Design review of an antibody Fv against a Streptomyces ArsR family transcriptional regulator

Target sequence: MAKLRERKNYRRAVLRSLYGAVEHNRTEVSGTALRSELGLPDEDLSAACVYLADEGLISVEWTSHRTPAAVSLTHEGIRLMEEQEEREDRATADRARPND

Starting Fv: VH: EVQLVESGGGLVKPGGSLRLSCAASGFTLIASYTHWVRQTPEKRLEWVATISAASGKTYFPDSVKGRFTISRDNAKNSLYLQMNSLRAEDTAVYYCARNSLVLSPGDYPILDVWGQGTTVTVSS VL: DIVMTQTPLSLSVTPGQPASISCKSSQRVVDDDGDTQLNWYLQKPGQSPQLLIYYASNRASGVPDRFSGSGSGTDFTLKISRVEAEDVGVYYCMQGLLYPITFGGGTKVEIK

Folding the sequences together gives this model.
């Protein structure tokens, strides 16, 4: 249903939410909390989680209705997010430099 | 429900200080870039501070750099703006706002959630 | 800094008639991925700003299709095909490409 760019953004949004939880010393986020935070249709959230789990970036416990019940970052997921944040910090700093 | 709620505004004399708070609910504050944007009495919108996601890097325009600082308390899921050496031109309604998690997972601001604002008046 | 210039400053519209608001940036606001970092916000009376359009032309969730954004480079337009009473307020464009983030001066839309 969602376009390719939207699907890519949804995956990144899931990773950001989970990474924020890791920074608060929480290793797991409930599917209910994730749905509420992101406001995505169930099919889009489930598809993003399938993609990320297949990539080895998250671990998912599923409900009987194929929606996420609990989600956590894997070690590789955490490493990816650390690298992503470093890239974003550099990009932001470059865009924030005075154009003298 | 995703919300931002500002507080801490008030009347202060020039040269004074004030600390604004922004309580986030429905999302983890450090998951996105968050900003302070003020609206002057003339209804102009001016960006005044940004803090990055988990890394907590901070950015300010020249007009407030050195006078304002931005910080957060992760345990309270709250954002703060410390304003020092206040001037008449700092009189405004101060909003906190966030980058959309879904529309802009990067650092480009797409401000999908704004608080209701808190009023700061700097006057003799 | 990127200067954002909006015209007109105010606009009186008969209900059901179209409205058009111009925003011009002092330089291009396109990022390295080809996305135009130009957003539109509506501030209704007594409310905070709310996101209306992102990437120059994409409607935010819940925004009626009578709102459309267009433009590229430095010249951008927000159109309301048929203005309704709930569309009254001040419209702001914003560029998010460079810091400082900058807003247009606003366009007040009212019903006559």

The site on this ArsR family regulator was largely helical and had two parts. Target residues from Arg5 to Leu40 met mainly CDR-H1 and CDR-H3, while an acidic stretch around Glu85 and Asp89, running on to Thr92, Arg95 and Ala96, met mainly CDR-H2, CDR-H3 and CDR-L3. Binder residues are marked HC or LC for heavy or light chain and numbered sequentially along each; unmarked residues are the target's. All structures and outcomes were computed, not measured in the lab. Each round edited the incumbent, the best design so far, and only improvements were carried forward.

Round 1 combined HC Tyr33→Trp, HC Gly106→Lys and LC Tyr99→Phe, a large predicted regression. HC Tyr33 had hydrogen-bonded to Thr92, HC Gly106 had grazed Arg16 and Glu88, and LC Tyr99 had lain against Thr92, Arg95 and Ala96. The variant could not be placed reliably on the target, and no single edit could be blamed.

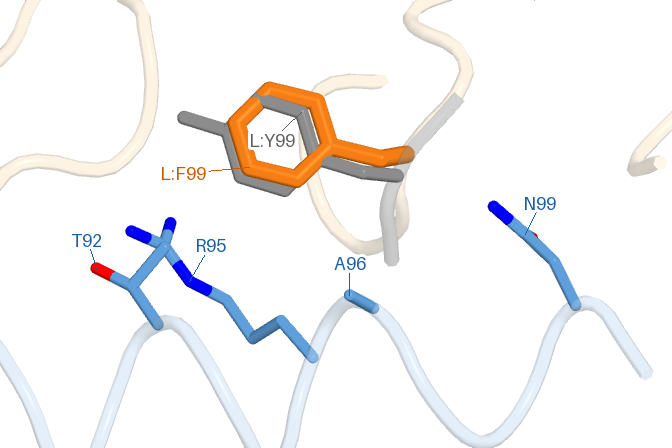
LC Tyr99→Phe with target Thr92, Arg95, Ala96 and Asn99, the old side chain in gray, the new in orange and the target in blue. Throughout, dashed lines are the polar contacts of just the one model drawn; some don't hold up in repeat predictions, and the text doesn't count them.

With LC Tyr55→Gln in CDR-L2, round 2 was predicted to rank alongside the incumbent. The ring's contact with Arg5 disappeared, and CDR-H3 traded some contacts for others. That ring appeared dispensable.

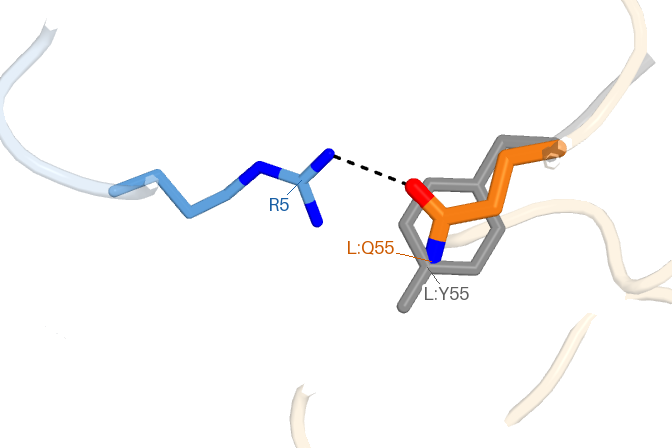
LC Tyr55→Gln with target Arg5.

In round 3, given LC Leu98→Gln in CDR-L3, predicted binding dropped. Leucine had rested against Arg95, which glutamine hardly reached, and HC Asp107 lost its packing against Thr92. Arginine has a long hydrocarbon stem, which may favor a nonpolar neighbor here.

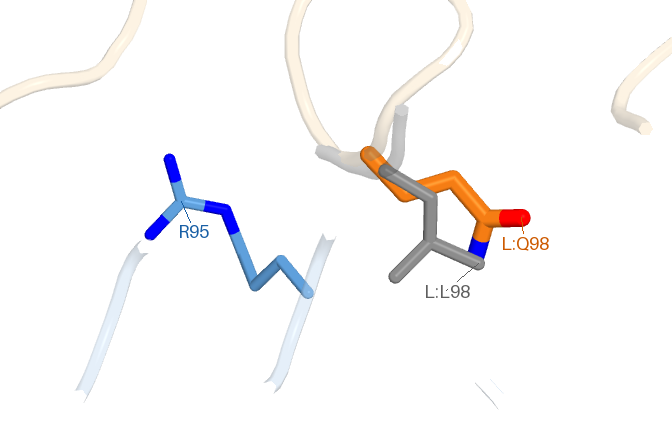
LC Leu98→Gln with target Arg95.

Modeling of round 4 suggested that, upon HC Val102→Met in CDR-H3, the binder lost affinity. Methionine kept valine's contacts with Tyr10, Leu38 and Leu40, adding Ala13 and a backbone hydrogen bond to Asn9. However, hydrogen bonds from HC Thr28 to Arg26 and from the HC Pro105 backbone to Arg16 disappeared. The longer side chain may have shifted the loops.

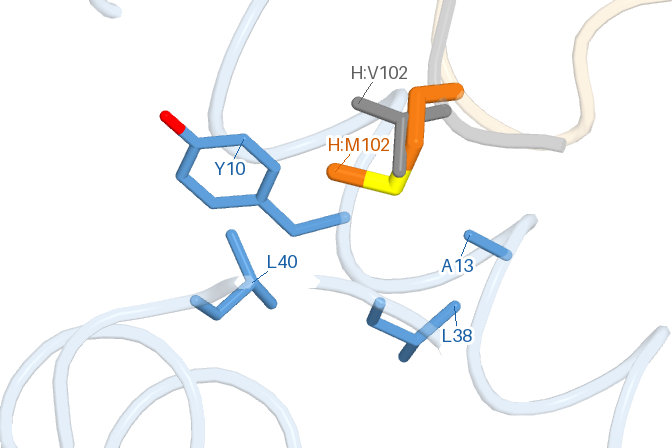
HC Val102→Met with target Tyr10, Ala13, Leu38 and Leu40.

The HC Asp107→Arg variant of round 5 kept its predicted affinity. This CDR-H3 aspartate had formed a salt bridge with Arg95 and a hydrogen bond to Thr92. Arginine put a like charge near Arg95 but lay along Glu88, Ala91 and Thr92, with a backbone hydrogen bond to Glu88. Gains and losses plausibly cancelled.

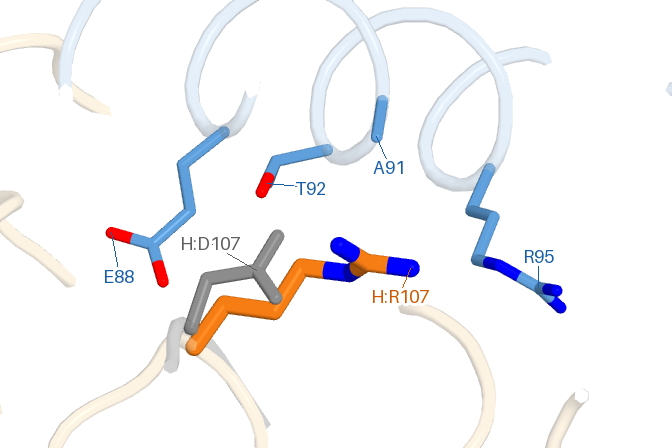
HC Asp107→Arg with target Glu88, Ala91, Thr92 and Arg95.

What HC Tyr33→Arg did in round 6 was reduce predicted binding. The CDR-H1 position still hydrogen-bonded to Thr92 and gained a salt bridge with Asp89, while HC Asp107 lost its packing against Thr92. A complementary charge apparently could not make up for the tyrosine ring.

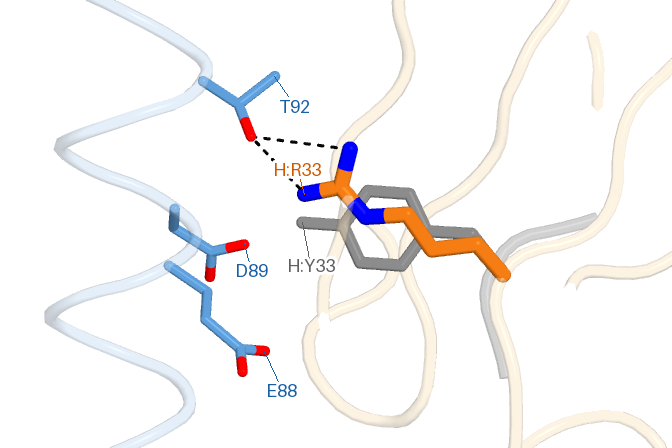
HC Tyr33→Arg with target Glu88, Asp89 and Thr92.

Round 7 brought together HC Ala54→Gly, HC Tyr59→His and HC Pro105→Thr, a steep computed regression. HC Ala54 had contacted Tyr19, Glu23 and Glu85; HC Tyr59, Thr92 and Ala96; and HC Pro105, Asn9, Arg12 and Arg16. No trustworthy complex emerged. Adding glycine and removing proline could have loosened two loops, but the effects were not separable.

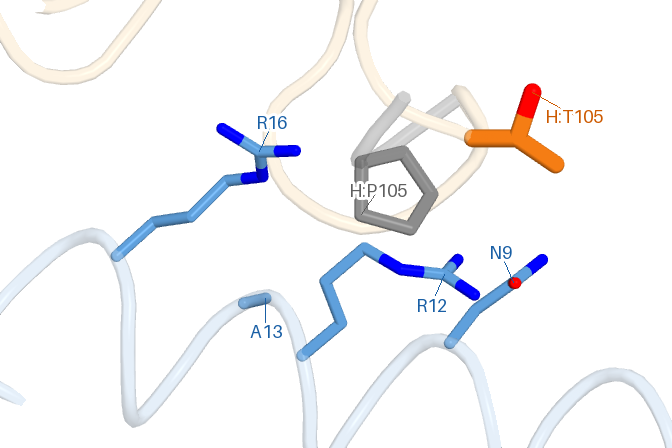
HC Pro105→Thr with target Asn9, Arg12, Ala13 and Arg16.

With HC Ile30→Thr in CDR-H1, round 8 was predicted to rank above the incumbent. Isoleucine had simply leaned against Gly20, Glu23 and His24. Threonine stayed against the latter two and hydrogen-bonded to His24 and the Gly20 backbone. Glycine leaves a helix backbone accessible, which probably suited a small hydroxyl side chain. The edit was kept.

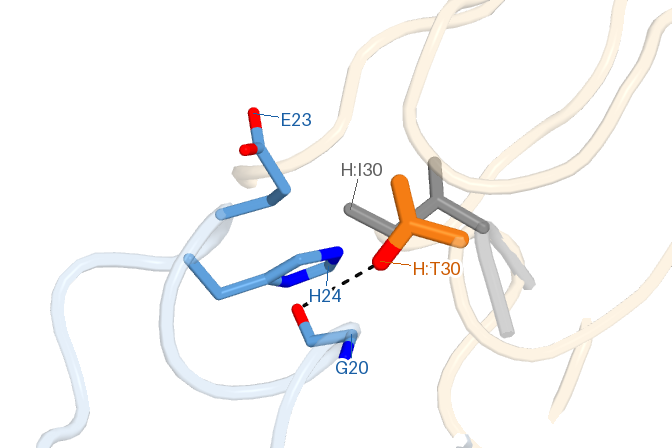
HC Ile30→Thr with target Gly20, Glu23 and His24.

In round 9, given HC Thr28→Tyr in the same loop, predicted binding rose. Tyrosine gave up hydrogen bonds to Arg26 and Glu37 but covered Ala21 and Arg26 as well as Gly20 and His24. The small Gly20 and Ala21 likely left a shelf for the ring. HC Val2, HC Asn77 and HC Leu101 also gained contacts, and this variant became the incumbent.

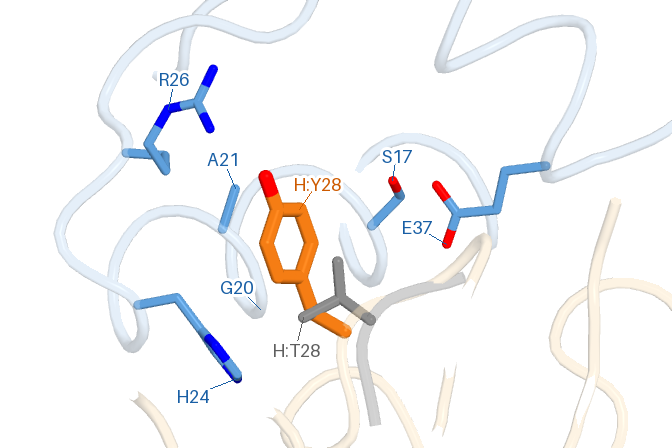
HC Thr28→Tyr with target Gly20, Ala21, His24 and Arg26.

Upon LC Val29→Ile in round 10, modeling suggested that the binder retained its affinity. Neither side chain at this CDR-L1 position engaged the target consistently, so the extra carbon presumably had little to act on.

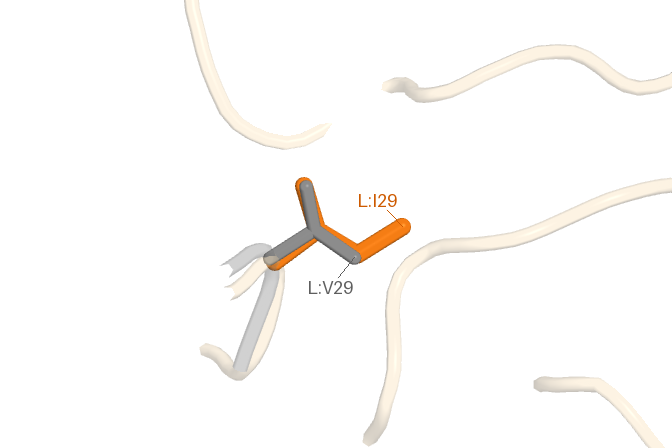
LC Val29→Ile, with no target residue near enough to draw.

The HC Tyr59→Asn variant of round 11 lost predicted affinity. The CDR-H2 tyrosine had spanned Thr92 and Ala96, whereas asparagine only brushed Ala96. HC Tyr33 also lost contacts with Asp89 and Thr92, suggesting that the ring both covered the helix and supported that second tyrosine.

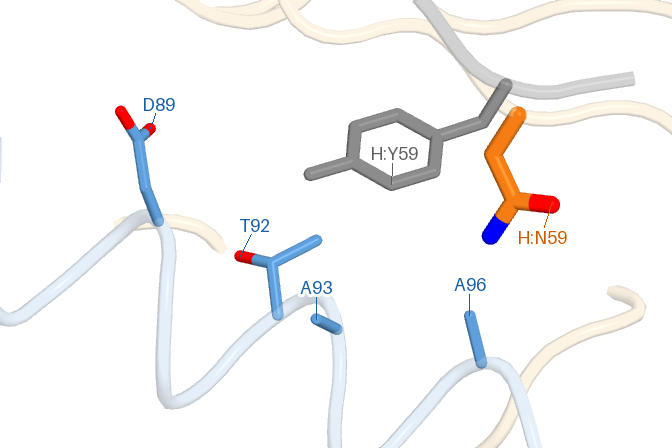
HC Tyr59→Asn with target Asp89, Thr92, Ala93 and Ala96.

In round 12, HC Ser100→Arg in CDR-H3 sharply reduced predicted binding. Serine had only skimmed Arg16, and arginine found no lasting partner, while HC Leu101 and HC Gly106 lost contacts with Arg16. A bulky cation may have disturbed the loop beside this positively charged target residue.

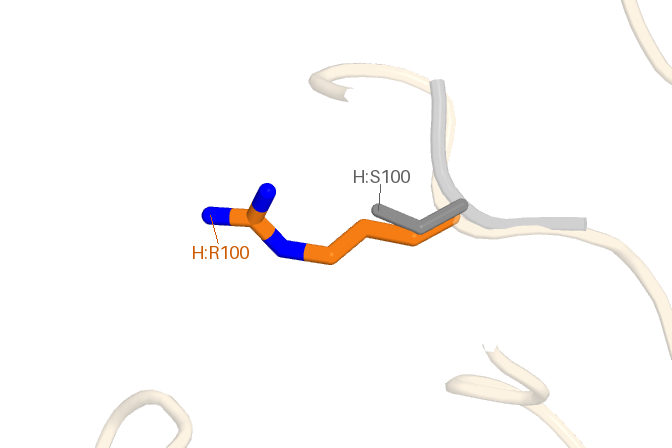
HC Ser100→Arg, with no target residue near enough to draw.

Round 13 combined HC Ser55→Ile, HC Asp107→Gly and LC Ala60→Val, a predicted improvement. In CDR-H2, isoleucine exchanged hydrogen bonds to Glu85 and Asp89 for packing along Glu85, Glu86 and Asp89. HC Asp107 by then sat against Glu88, so glycine may have relieved repulsion. LC position 60 made no stable contact either way, and HC Val102 moved from Leu38 and Leu40 toward Arg12 and Ala13. All three edits went forward, their separate contributions unknown.

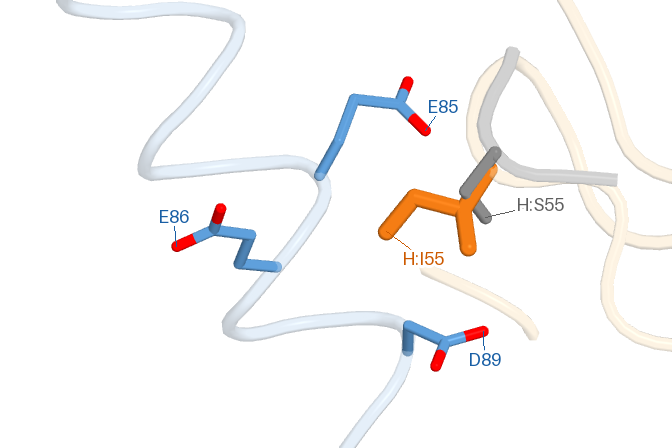
HC Ser55→Ile with target Glu85, Glu86 and Asp89.

With LC Leu97→Trp in CDR-L3, round 14 was predicted to rank level with the incumbent. The backbone hydrogen bond to Arg95 persisted and the ring added packing there, while HC Val102 lost Arg12 and Ala13. The position seemed to work chiefly through its backbone.

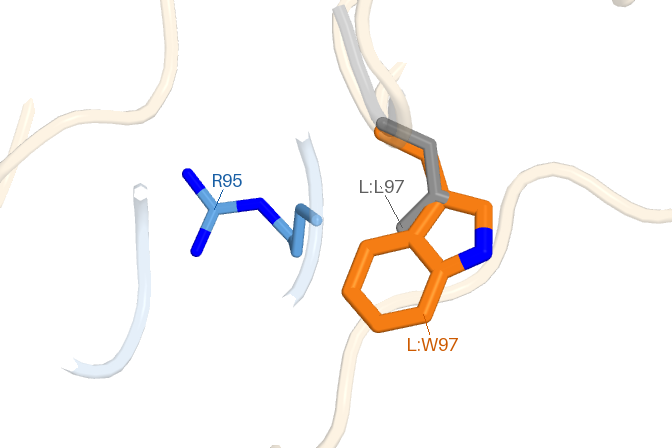
LC Leu97→Trp with target Arg95.

In round 15, given HC Phe27→Arg, HC Tyr59→Phe and HC Pro105→Trp, predicted binding dropped steeply. Arginine added a salt bridge to the existing Glu37 contact, phenylalanine held Thr92 and Ala93 but lost Ala96, and tryptophan pressed against Arg12, which proline had only grazed. HC Ala54, HC Ile55 and HC Leu101 each lost an interaction. The loss could not be assigned to one edit.

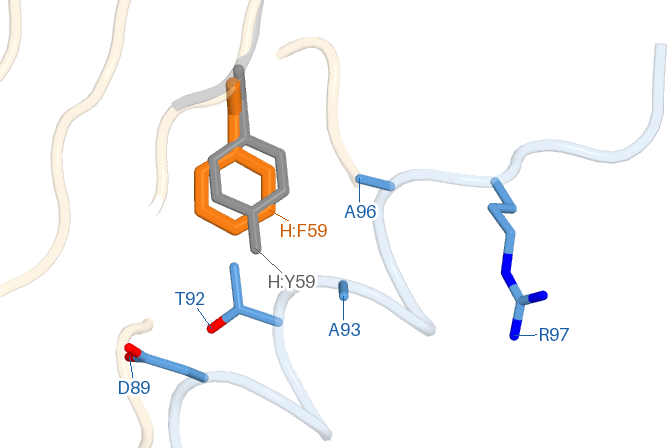
HC Tyr59→Phe with target Asp89, Thr92, Ala93, Ala96 and Arg97.

Modeling of round 16 suggested that, upon HC Tyr33→Gln, the binder lost a great deal of affinity. Glutamine kept the hydrogen bond to Thr92 but not the packing, and CDR-H3 rearranged, losing backbone hydrogen bonds to Arg12 and Arg16. As with arginine here, the hydrogen bond seemed insufficient without the ring.

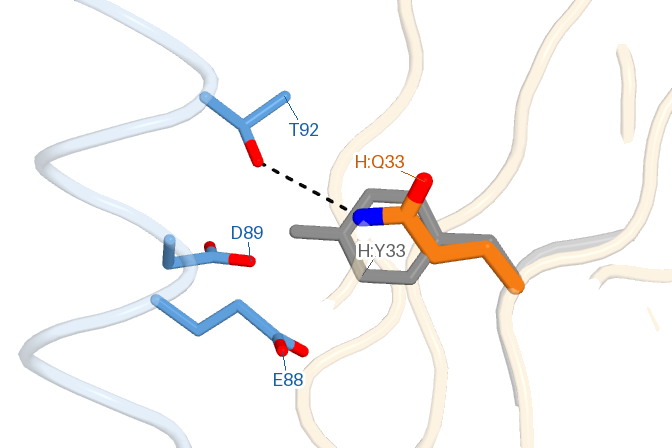
HC Tyr33→Gln with target Glu88, Asp89 and Thr92.

The HC Ala54→Asn variant of round 17 kept its predicted affinity. Asparagine occupied the same CDR-H2 spot against Tyr19, Glu23 and Glu85 and added a hydrogen bond to Glu85. That bond may only have repaid the cost of stripping water from the amide.

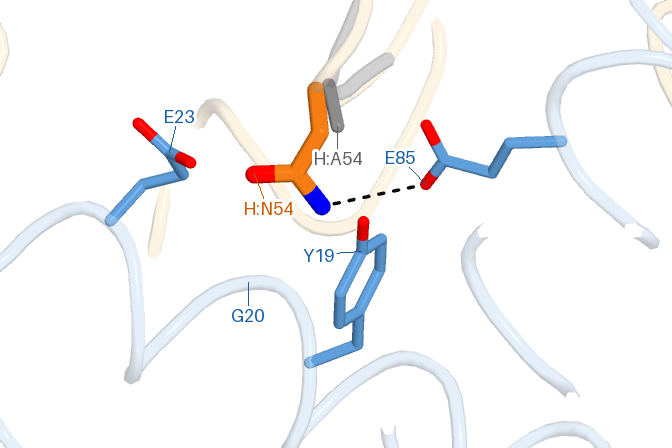
HC Ala54→Asn with target Tyr19, Gly20, Glu23 and Glu85.

In round 18, HC Thr30→Ser, HC Ser52→Gly and LC Asp35→Asn left predicted binding about as it was. The new serine still hydrogen-bonded to His24, though not Gly20, glycine gave up a marginal contact with Asp89, and asparagine turned the Arg5 salt bridge into a hydrogen bond. Keeping the main polar partners probably made the set tolerable.

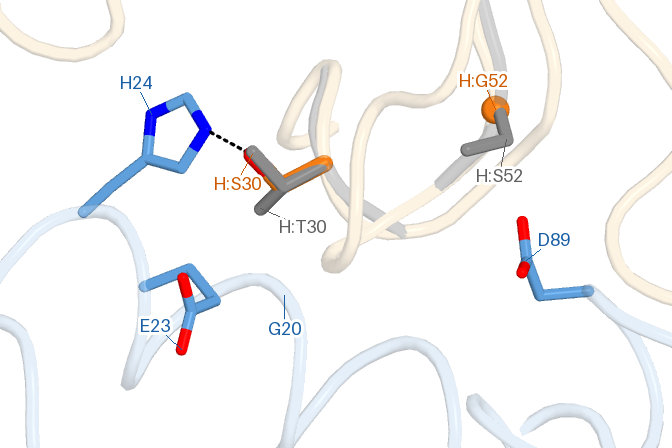
HC Thr30→Ser and HC Ser52→Gly with target Gly20, Glu23, His24 and Asp89.

The best design was that of round 13, carrying HC Thr28→Tyr, HC Ile30→Thr, HC Ser55→Ile, HC Asp107→Gly and LC Ala60→Val. It was predicted to bind far better than the start, with a confidently modeled interface.

Final Fv: VH: EVQLVESGGGLVKPGGSLRLSCAASGFYLTASYTHWVRQTPEKRLEWVATISAAIGKTYFPDSVKGRFTISRDNAKNSLYLQMNSLRAEDTAVYYCARNSLVLSPGGYPILDVWGQGTTVTVSS VL: DIVMTQTPLSLSVTPGQPASISCKSSQRVVDDDGDTQLNWYLQKPGQSPQLLIYYASNRVSGVPDRFSGSGSGTDFTLKISRVEAEDVGVYYCMQGLLYPITFGGGTKVEIK

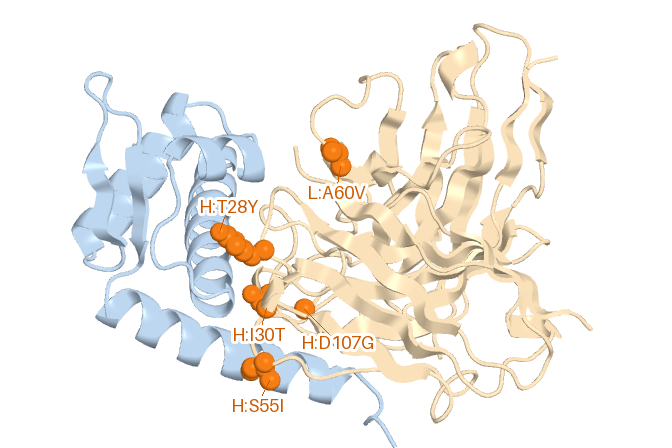
The final complex, with the target pale blue, the binder pale orange and side chains that differ from the start as orange spheres.

The predictions favored an interface led by the heavy chain. The clearest gains came at the target patch from Gly20 to Arg26, from an aromatic ring at HC 28 and a small hydroxyl side chain at HC 30. Around Thr92 they favored tyrosines at HC 33 and HC 59, and at Arg95 a nonpolar LC Leu98 between backbone hydrogen bonds from LC 97 and LC 99. CDR-H3 did best with a small residue at HC 100 and a compact valine at HC 102, its backbone bonding to Arg12 and Arg16. HC Ile55 and HC Gly107 were supported only as a set with LC Val60.

The predictions argued against replacing those tyrosines or LC Leu98 with nonaromatic polar side chains, and against lengthening HC 100 or HC 102. Charge pairing alone was a poor guide: added salt bridges brought no predicted gain, and existing ones could be given up with little change.